User: A glutamine on a helix of the DUF4398 domain-containing protein sits where two loops of my nanobody meet. How does the nanobody engage this site?

Target: MSIRWMMAAGLAALTLSGCASNDPAPLEQMRLTEQALEQAKAVGATDDVAELKLAQDKYAAAQIAMTAESYKKARLLAEQAELDARLAESKVLTQKSKDQLGELDKSLKRLRKQLGETD

Starting nanobody: QVQLQESGGGLEQPGGSLRLSCATSGVDLDTDLVGWYRQAPGKQRELVATFLSGGRIYYADFVEGRFTISRDNAKNTVYLQMNGLRPEDTAVYYCHALLLDLRRLEQYRYWGQGTQVTVSS

In silico complex, binder last:
Amino acid sequence: MSIRWMMAAGLAALTLSGCASNDPAPLEQMRLTEQALEQAKAVGATDDVAELKLAQDKYAAAQIAMTAESYKKARLLAEQAELDARLAESKVLTQKSKDQLGELDKSLKRLRKQLGETD
Amino acid sequence: QVQLQESGGGLEQPGGSLRLSCATSGVDLDTDLVGWYRQAPGKQRELVATFLSGGRIYYADFVEGRFTISRDNAKNTVYLQMNGLRPEDTAVYYCHALLLDLRRLEQYRYWGQGTQVTVSS
């Protein structure tokens, strides 16, 4: 008698009523976001780049939403994380380009000074 | 094929400790989300703690630093060290895996059979 009821209680399903979303699990978006994070890190983004930190935090929140079967929330968070990761990557690449232009400018100024001094 | 088998449940006194083990096969502990849920009688299953990809860890707020999730990748095992047990921790604890690699089977979510944890007053 009690054993039957304990077994029935143990089968209380995750599939009960109106909490189910029609959104499919966003597995492809999760993979894209992970790839964007890896690409940002590969160009040298670190945790001191604000957008990388935001992306990492949103991706973690998306994974938590995945475990909760909150797939619409997971997709939105993962999409936002991908965008932040790509922005972090772009910021690092832009700063590298600015640094390269700065070094070129210094070199040109030295050359002009040397040419004026040897003339 | 994915298999999850829990062990380590039992009866404890308040303030006591238990260590749960989840033996896994067919998952990648570094990329898949493997962790623990619990279900008390008459309640919905709730996330307790889980590994996220890349080694990050999530704990539910009610854990309050009392539980620690860990893993041994060489043994394909995930653990939940439960300290400072309270009567409200009484539940069936389930190992749970969510597979993020689309090259795996069409089924991406797996549950273990559950292990009972009972904390008496």

Reply: The structures here are predicted, and every binding outcome is computed from them rather than measured. Numbering runs sequentially along each chain, not by an antibody scheme. The binder's CDR1 and CDR2 loops meet target Gln63, its framework Tyr37 touches target Thr67, and CDR3 reaches target Leu27, Met66 and Glu69. This design is our first reference, the best so far, on which each mutant is built.

User: Is it correct that Arg56Ser outperforms the reference?

Reply: No, predicted binding is on par. In CDR2, Arg56 rests against target Gln56 and forms a salt bridge with Asp57. Serine makes no lasting contact, while binder Leu52 loses target Ile64 and binder Ser53 loses a hydrogen bond to target Gln63. The salt bridge seems dispensable, but a tie leaves the reference unchanged.

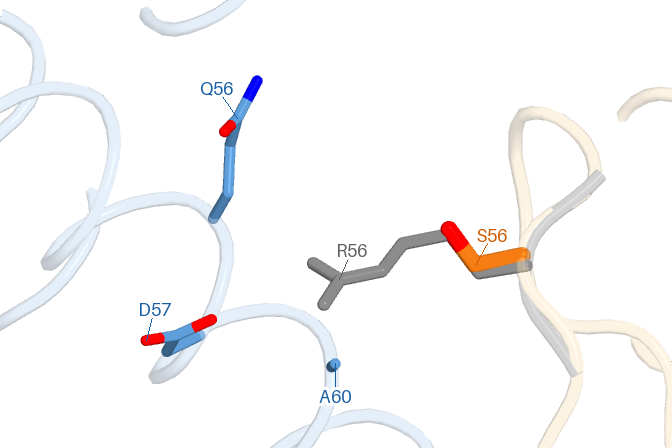
Arg56Ser beside target Gln56, Asp57 and Ala60, with the old side chain gray, the new one orange and target residues blue. Each close-up shows one of several predicted models, with close polar atoms joined by dashes; the discussion ignores those that don't recur across predictions.

User: Does Leu52Phe+Tyr108Asp retain less affinity than the reference?

Reply: Yes, far less is predicted. Leu52 in CDR2 covers target Ala60, Gln63 and Ile64, and Tyr108 in CDR3 lies against target Ala25 and Leu27. The mutant cannot be placed reliably. Crowding by phenylalanine or a charge beside nonpolar residues could each be responsible.

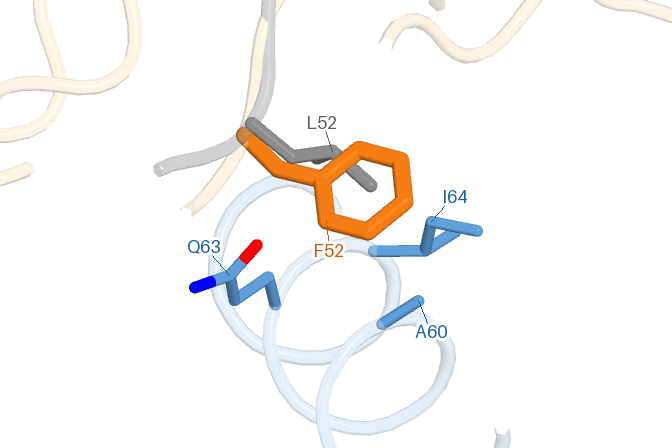
Leu52Phe overlaid on the earlier pose, with target Ala60, Gln63 and Ile64.

User: With Leu33Met, is binding tightened or loosened?

Reply: Seemingly neither, in the model. At this CDR1 position, methionine touches target Gln63 as leucine does, though binder Ser53 loses its backbone hydrogen bond to that glutamine. A flexible nonpolar chain of similar size appears acceptable.

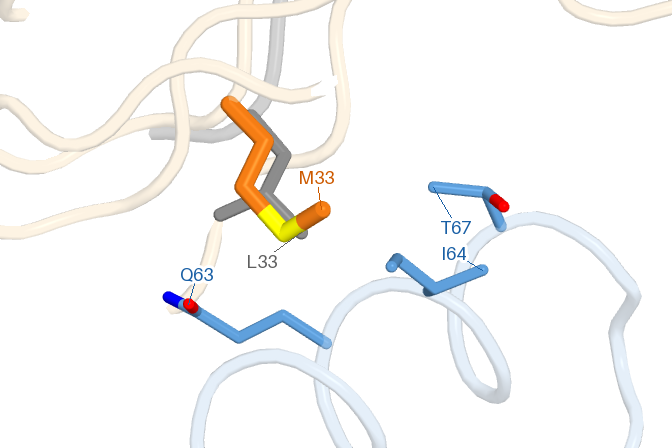
Leu33Met with target Gln63, Ile64 and Thr67.

User: Should Ser53His+Tyr58Leu bind worse than the reference?

Reply: Yes, it is expected to bind worse. In CDR2, Ser53 hydrogen-bonds to target Gln63 through both backbone and side chain, and Tyr58 leans on target Ile64. No dependable arrangement emerges for the mutant. Histidine may be too bulky, or leucine a poor substitute for the ring.

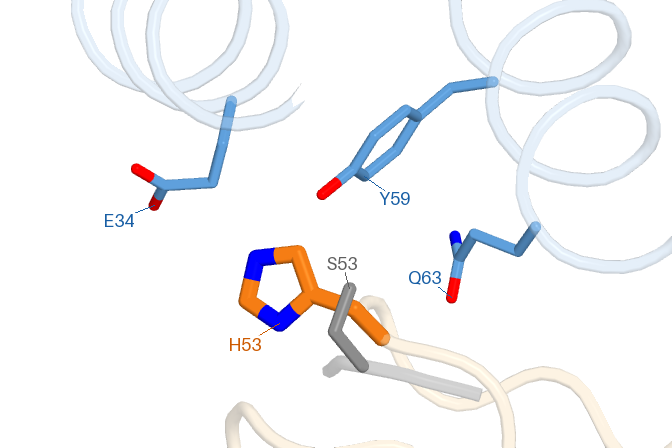
Ser53His with target Glu34, Tyr59 and Gln63.

User: After Leu52Ile, does the binder attach better than before?

Reply: No, it is predicted to attach less well. Isoleucine meets the same target residues, Ala60, Gln63 and Ile64, so the contacts don't explain the drop. Branching nearer the backbone may fit this helix surface less comfortably.

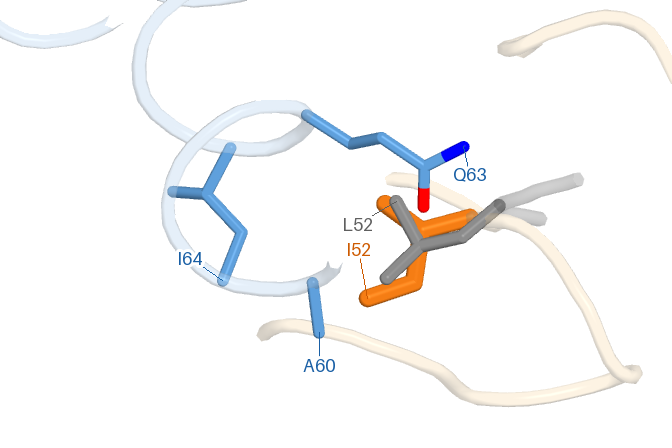
Leu52Ile against target Ala60, Gln63 and Ile64.

User: Is it fair to say Leu33Met+Leu98Trp outperforms the reference?

Reply: No, computed performance is on par. Met33 still touches target Gln63. In CDR3, Leu98 contacts target Met66, whereas tryptophan also reaches Ala25, Leu27 and Tyr71. Binder Leu47 gains target Thr67, but binder Leu52 loses target Ile64, and binder Leu102 leaves target Leu27 and Glu28. The gains and losses may cancel.

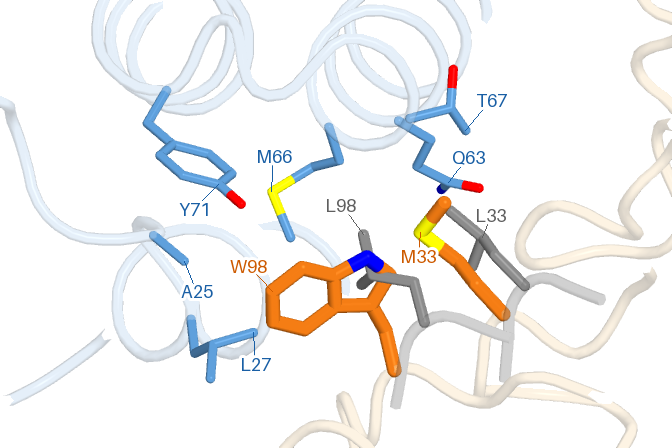
Leu33Met+Leu98Trp among target Ala25, Leu27, Gln63, Met66 and Tyr71.

User: Does Leu52Lys+Leu98Ile retain less affinity?

Reply: Yes, much less, by prediction. The two leucines cover target Ala60, Gln63, Ile64 and Met66, and their replacements' contacts are unknown because the mutant's placement is uncertain. Burying lysine's charge on a largely nonpolar patch is a plausible cost, though isoleucine may contribute.

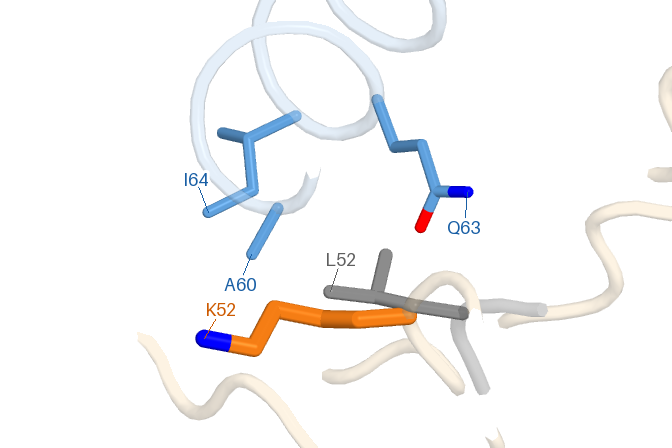
Leu52Lys overlaid on the earlier pose, with target Ala60, Gln63 and Ile64.

User: Does Leu102Asn tighten or loosen binding?

Reply: It tightens it, by the look of the prediction, and this mutant becomes the reference. Leu102 in CDR3 sits against target Leu27 and Glu28, while asparagine only grazes Leu27. Reduced contact doesn't explain a gain, but a polar residue may suit a spot near charged side chains and water.

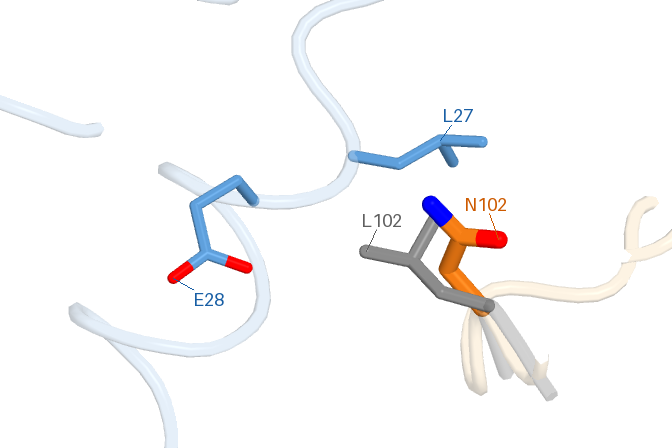
Leu102Asn beside target Leu27 and Glu28.

User: Should Arg109Tyr bind worse than this new reference?

Reply: Yes, far worse in the model. Arg109 in CDR3 hydrogen-bonds to the backbone of target Met66 and Thr67, and lies against Glu69, forming a salt bridge. The mutant has no trustworthy pose, probably because tyrosine offers neither the positive charge nor arginine's several hydrogen-bond donors.

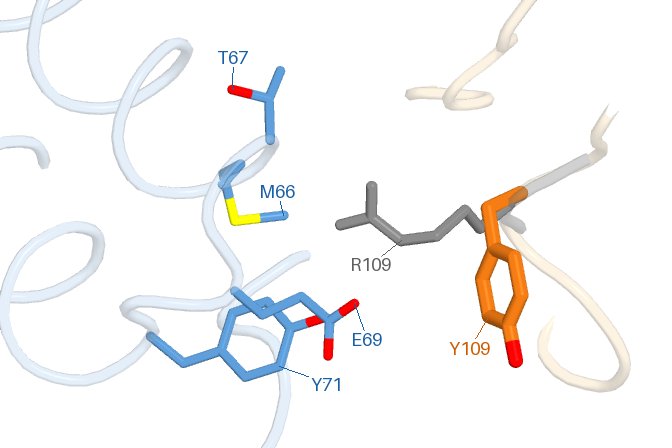
Arg109Tyr overlaid on the earlier pose, with target Met66, Thr67, Glu69 and Tyr71.

User: After Arg56Leu+Leu98Ile, does the binder attach better?

Reply: No, it is expected to attach less well. Leu56 gives up the salt bridge to target Asp57 and merely brushes Ala60, while Ile98 keeps leucine's contacts with target Met66 and Thr67. Binder Ser53 also loses a hydrogen bond to target Gln63. Since serine is tolerated at 56, the missing bridge alone is an unlikely explanation.

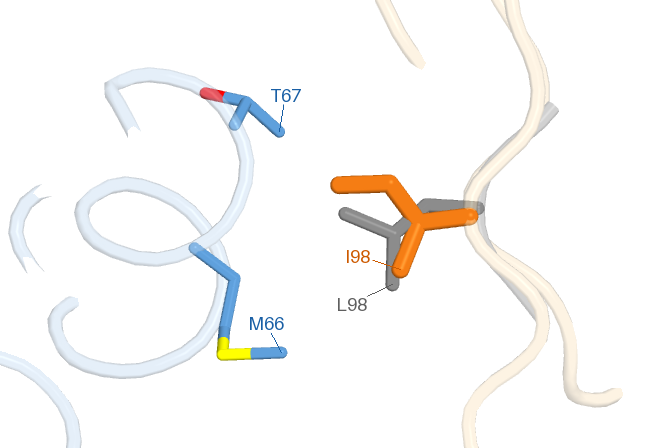
Leu98Ile against target Met66 and Thr67.

User: Is it correct that Ser53Glu+Leu100Thr outperforms the reference?

Reply: No, it is predicted to underperform by a wide margin. Binder Ser53 hydrogen-bonds to target Gln63, and in this reference Leu100 of CDR3 rests on the same glutamine. The mutant cannot be positioned with confidence. A longer, charged residue at 53 or a shorter, polar one at 100 could disturb that enclosure.

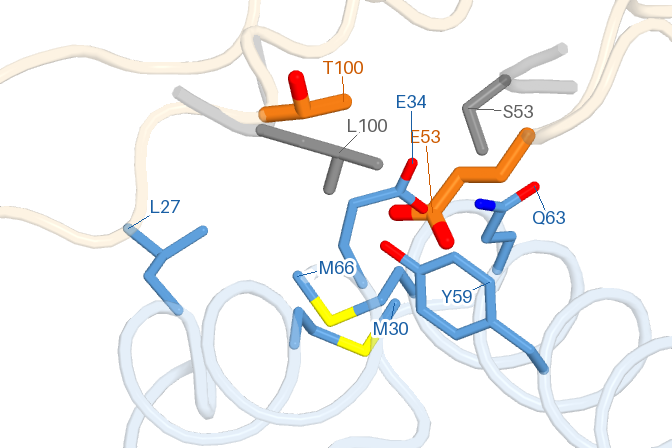
Ser53Glu+Leu100Thr overlaid on the earlier pose, near target Glu34, Tyr59, Gln63 and Met66.

User: Does Leu33Phe+Asn102Leu retain less affinity?

Reply: Yes, its computed affinity is far lower. Binder Leu33 touches target Gln63 and binder Asn102 skims target Leu27, but the new contacts cannot be read reliably. Restoring Leu102 undoes a favorable swap, and the ring at 33 may add crowding.

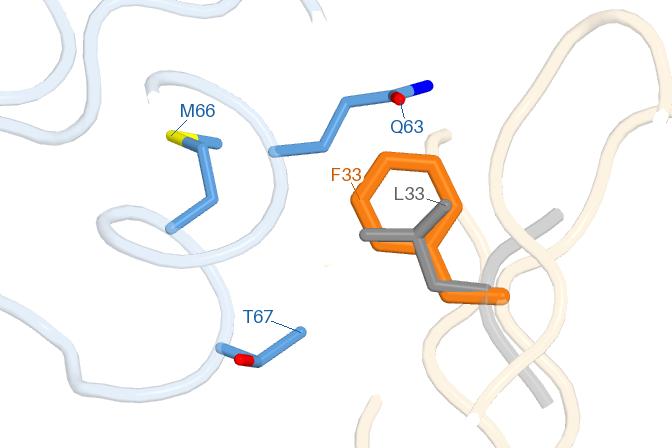
Leu33Phe with target Gln63, Met66 and Thr67.

User: With Leu52Ile+Arg109Lys, is binding tightened or loosened?

Reply: Loosened, going by the model. Ile52 keeps target Ala60, Gln63 and Ile64. Lys109 preserves the salt bridge to target Glu69 but loses the backbone hydrogen bonds to Met66 and Thr67, and binder Tyr108 loses its bond to target Tyr71. Leu52Ile is already unfavorable alone, so lysine's share is unclear.

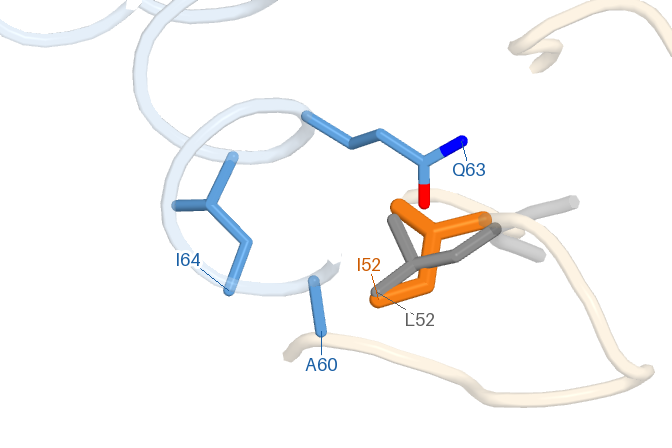
The Leu52Ile swap beside target Ala60, Gln63 and Ile64.

User: Should Leu100Gly bind worse than the reference?

Reply: Yes, much worse binding is predicted. Glycine removes the side chain lying against target Gln63, and no convincing pose remains. Lost packing, a floppier CDR3 or both could account for it.

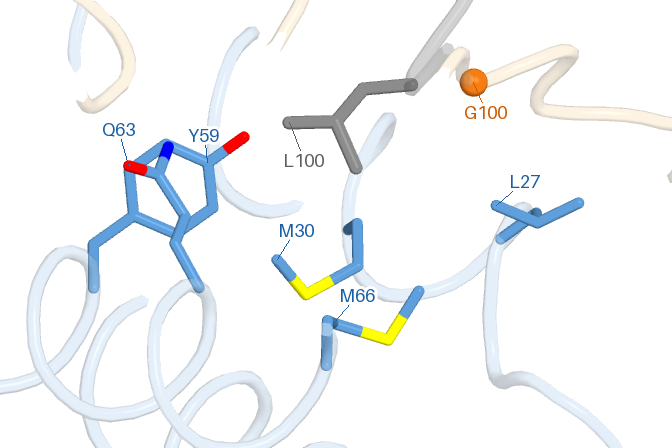
Leu100Gly overlaid on the earlier pose, near target Leu27, Met30, Tyr59, Gln63 and Met66.

User: After Asp32Tyr+Glu106Arg, does the binder attach better?

Reply: Yes, it is predicted to attach better, and both swaps join Leu102Asn in the reference. Position 32 in CDR1 has no lasting target contact before or after. In CDR3, Glu106 has none either, and arginine only grazes target Leu27.

The shifts lie elsewhere. Binder Tyr37 gains a hydrogen bond to target Thr67, and binder Leu100 and Asn102 gain contacts with target Met66 and Arg31, respectively. Binder Tyr108 releases target Ala25, Leu27 and Tyr71. The benefit may come from loop rearrangement or from removing negative charge near an acidic site, and neither swap can be credited alone.

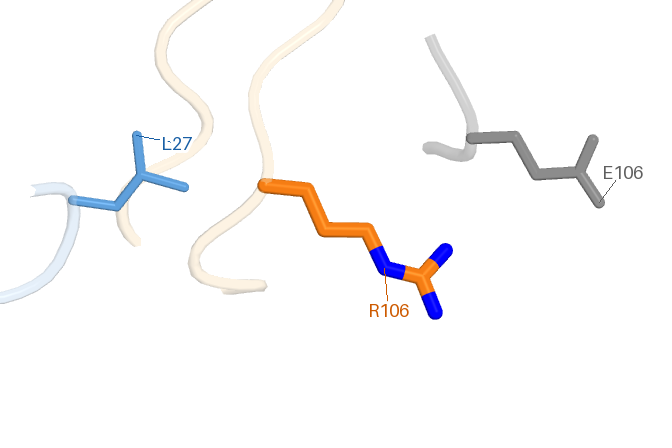
Glu106Arg near target Leu27, with the old binder overlaid on the new pose.

User: Is it fair to say Leu33Phe+Tyr58Ile outperforms that reference?

Reply: No, it underperforms in the prediction. Phe33 keeps target Gln63 and adds Thr67, which binder Tyr37 now also presses against. Ile58 touches target Ile64, as tyrosine does. However, binder Ser53 loses its backbone hydrogen bond to target Gln63, suggesting that the added contacts come with a poorer fit.

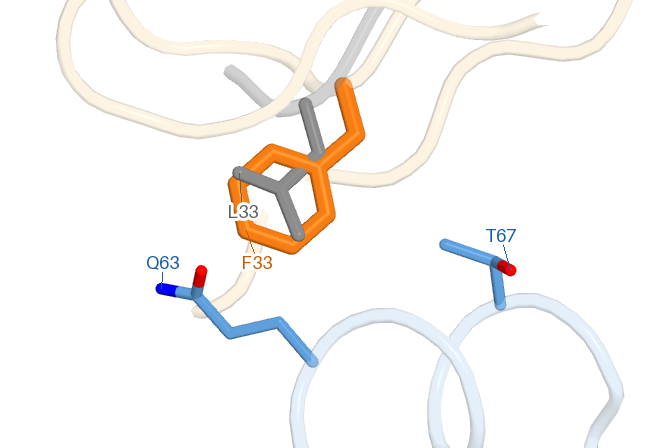
Leu33Phe beside target Gln63 and Thr67.

User: Does Leu52Met retain less affinity?

Reply: Yes, it is computed to retain less. Methionine keeps target Ala60 and Ile64 but loses Gln63, while binder Arg109 gains packing against target Thr67. Together with the isoleucine result, this suggests that position 52 needs leucine's shape as well as its nonpolar character.

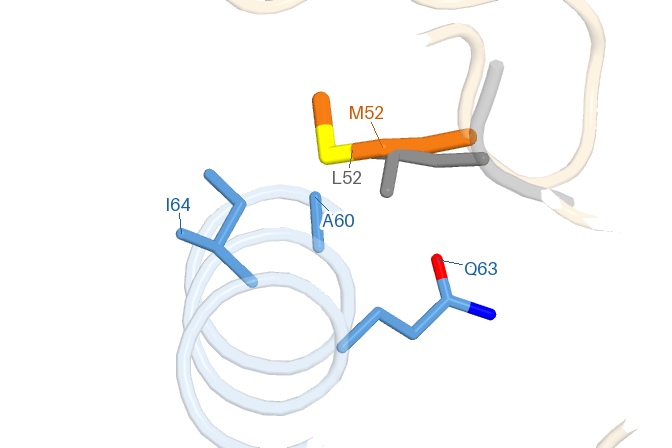
Leu52Met with target Ala60, Gln63 and Ile64.

User: Which design is best overall, and what does this target want?

Reply: Asp32Tyr+Leu102Asn+Glu106Arg is predicted to bind far better than the start, with a confidently modelled interface.

Its sequence: QVQLQESGGGLEQPGGSLRLSCATSGVDLDTYLVGWYRQAPGKQRELVATFLSGGRIYYADFVEGRFTISRDNAKNTVYLQMNGLRPEDTAVYYCHALLLDNRRLRQYRYWGQGTQVTVSS

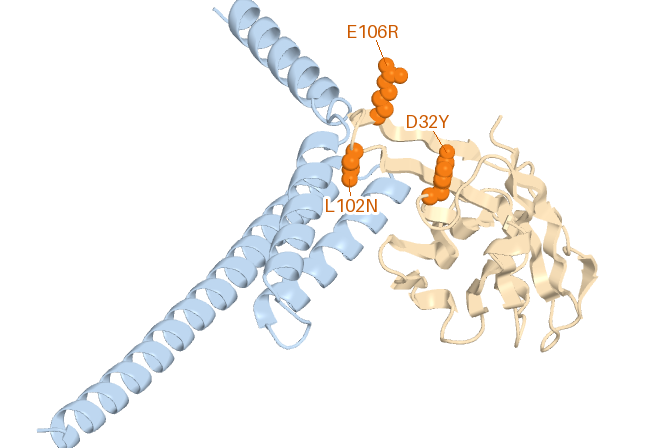
The final complex, with the target pale blue, the binder pale orange and side chains that differ from the start as orange spheres.

The predictions favor surrounding target Gln63 with a small hydrogen-bonding serine at binder position 53, leucine at 52, and leucine or methionine at 33. Along that helix, binder Tyr58 covers target Ile64, binder Leu98 and Leu100 cover target Met66, and binder Tyr37 bonds to target Thr67. Arginine is favored at 109, where it engages both target Glu69 and the nearby backbone. At 102, polar asparagine is preferred to leucine, and in the final model it touches target Arg31 and hydrogen-bonds to Glu34. The salt bridge from binder Arg56 appears optional.

The predictions argue against reshaping Leu52, stripping the side chain from Leu100 or replacing Arg109 with tyrosine. Bulky or charged residues at 52 and 53, phenylalanine at 33 and aliphatic residues at 58 also look risky, though that evidence comes only from paired swaps. Preserving the fit around target Gln63 appears to matter more than adding contacts.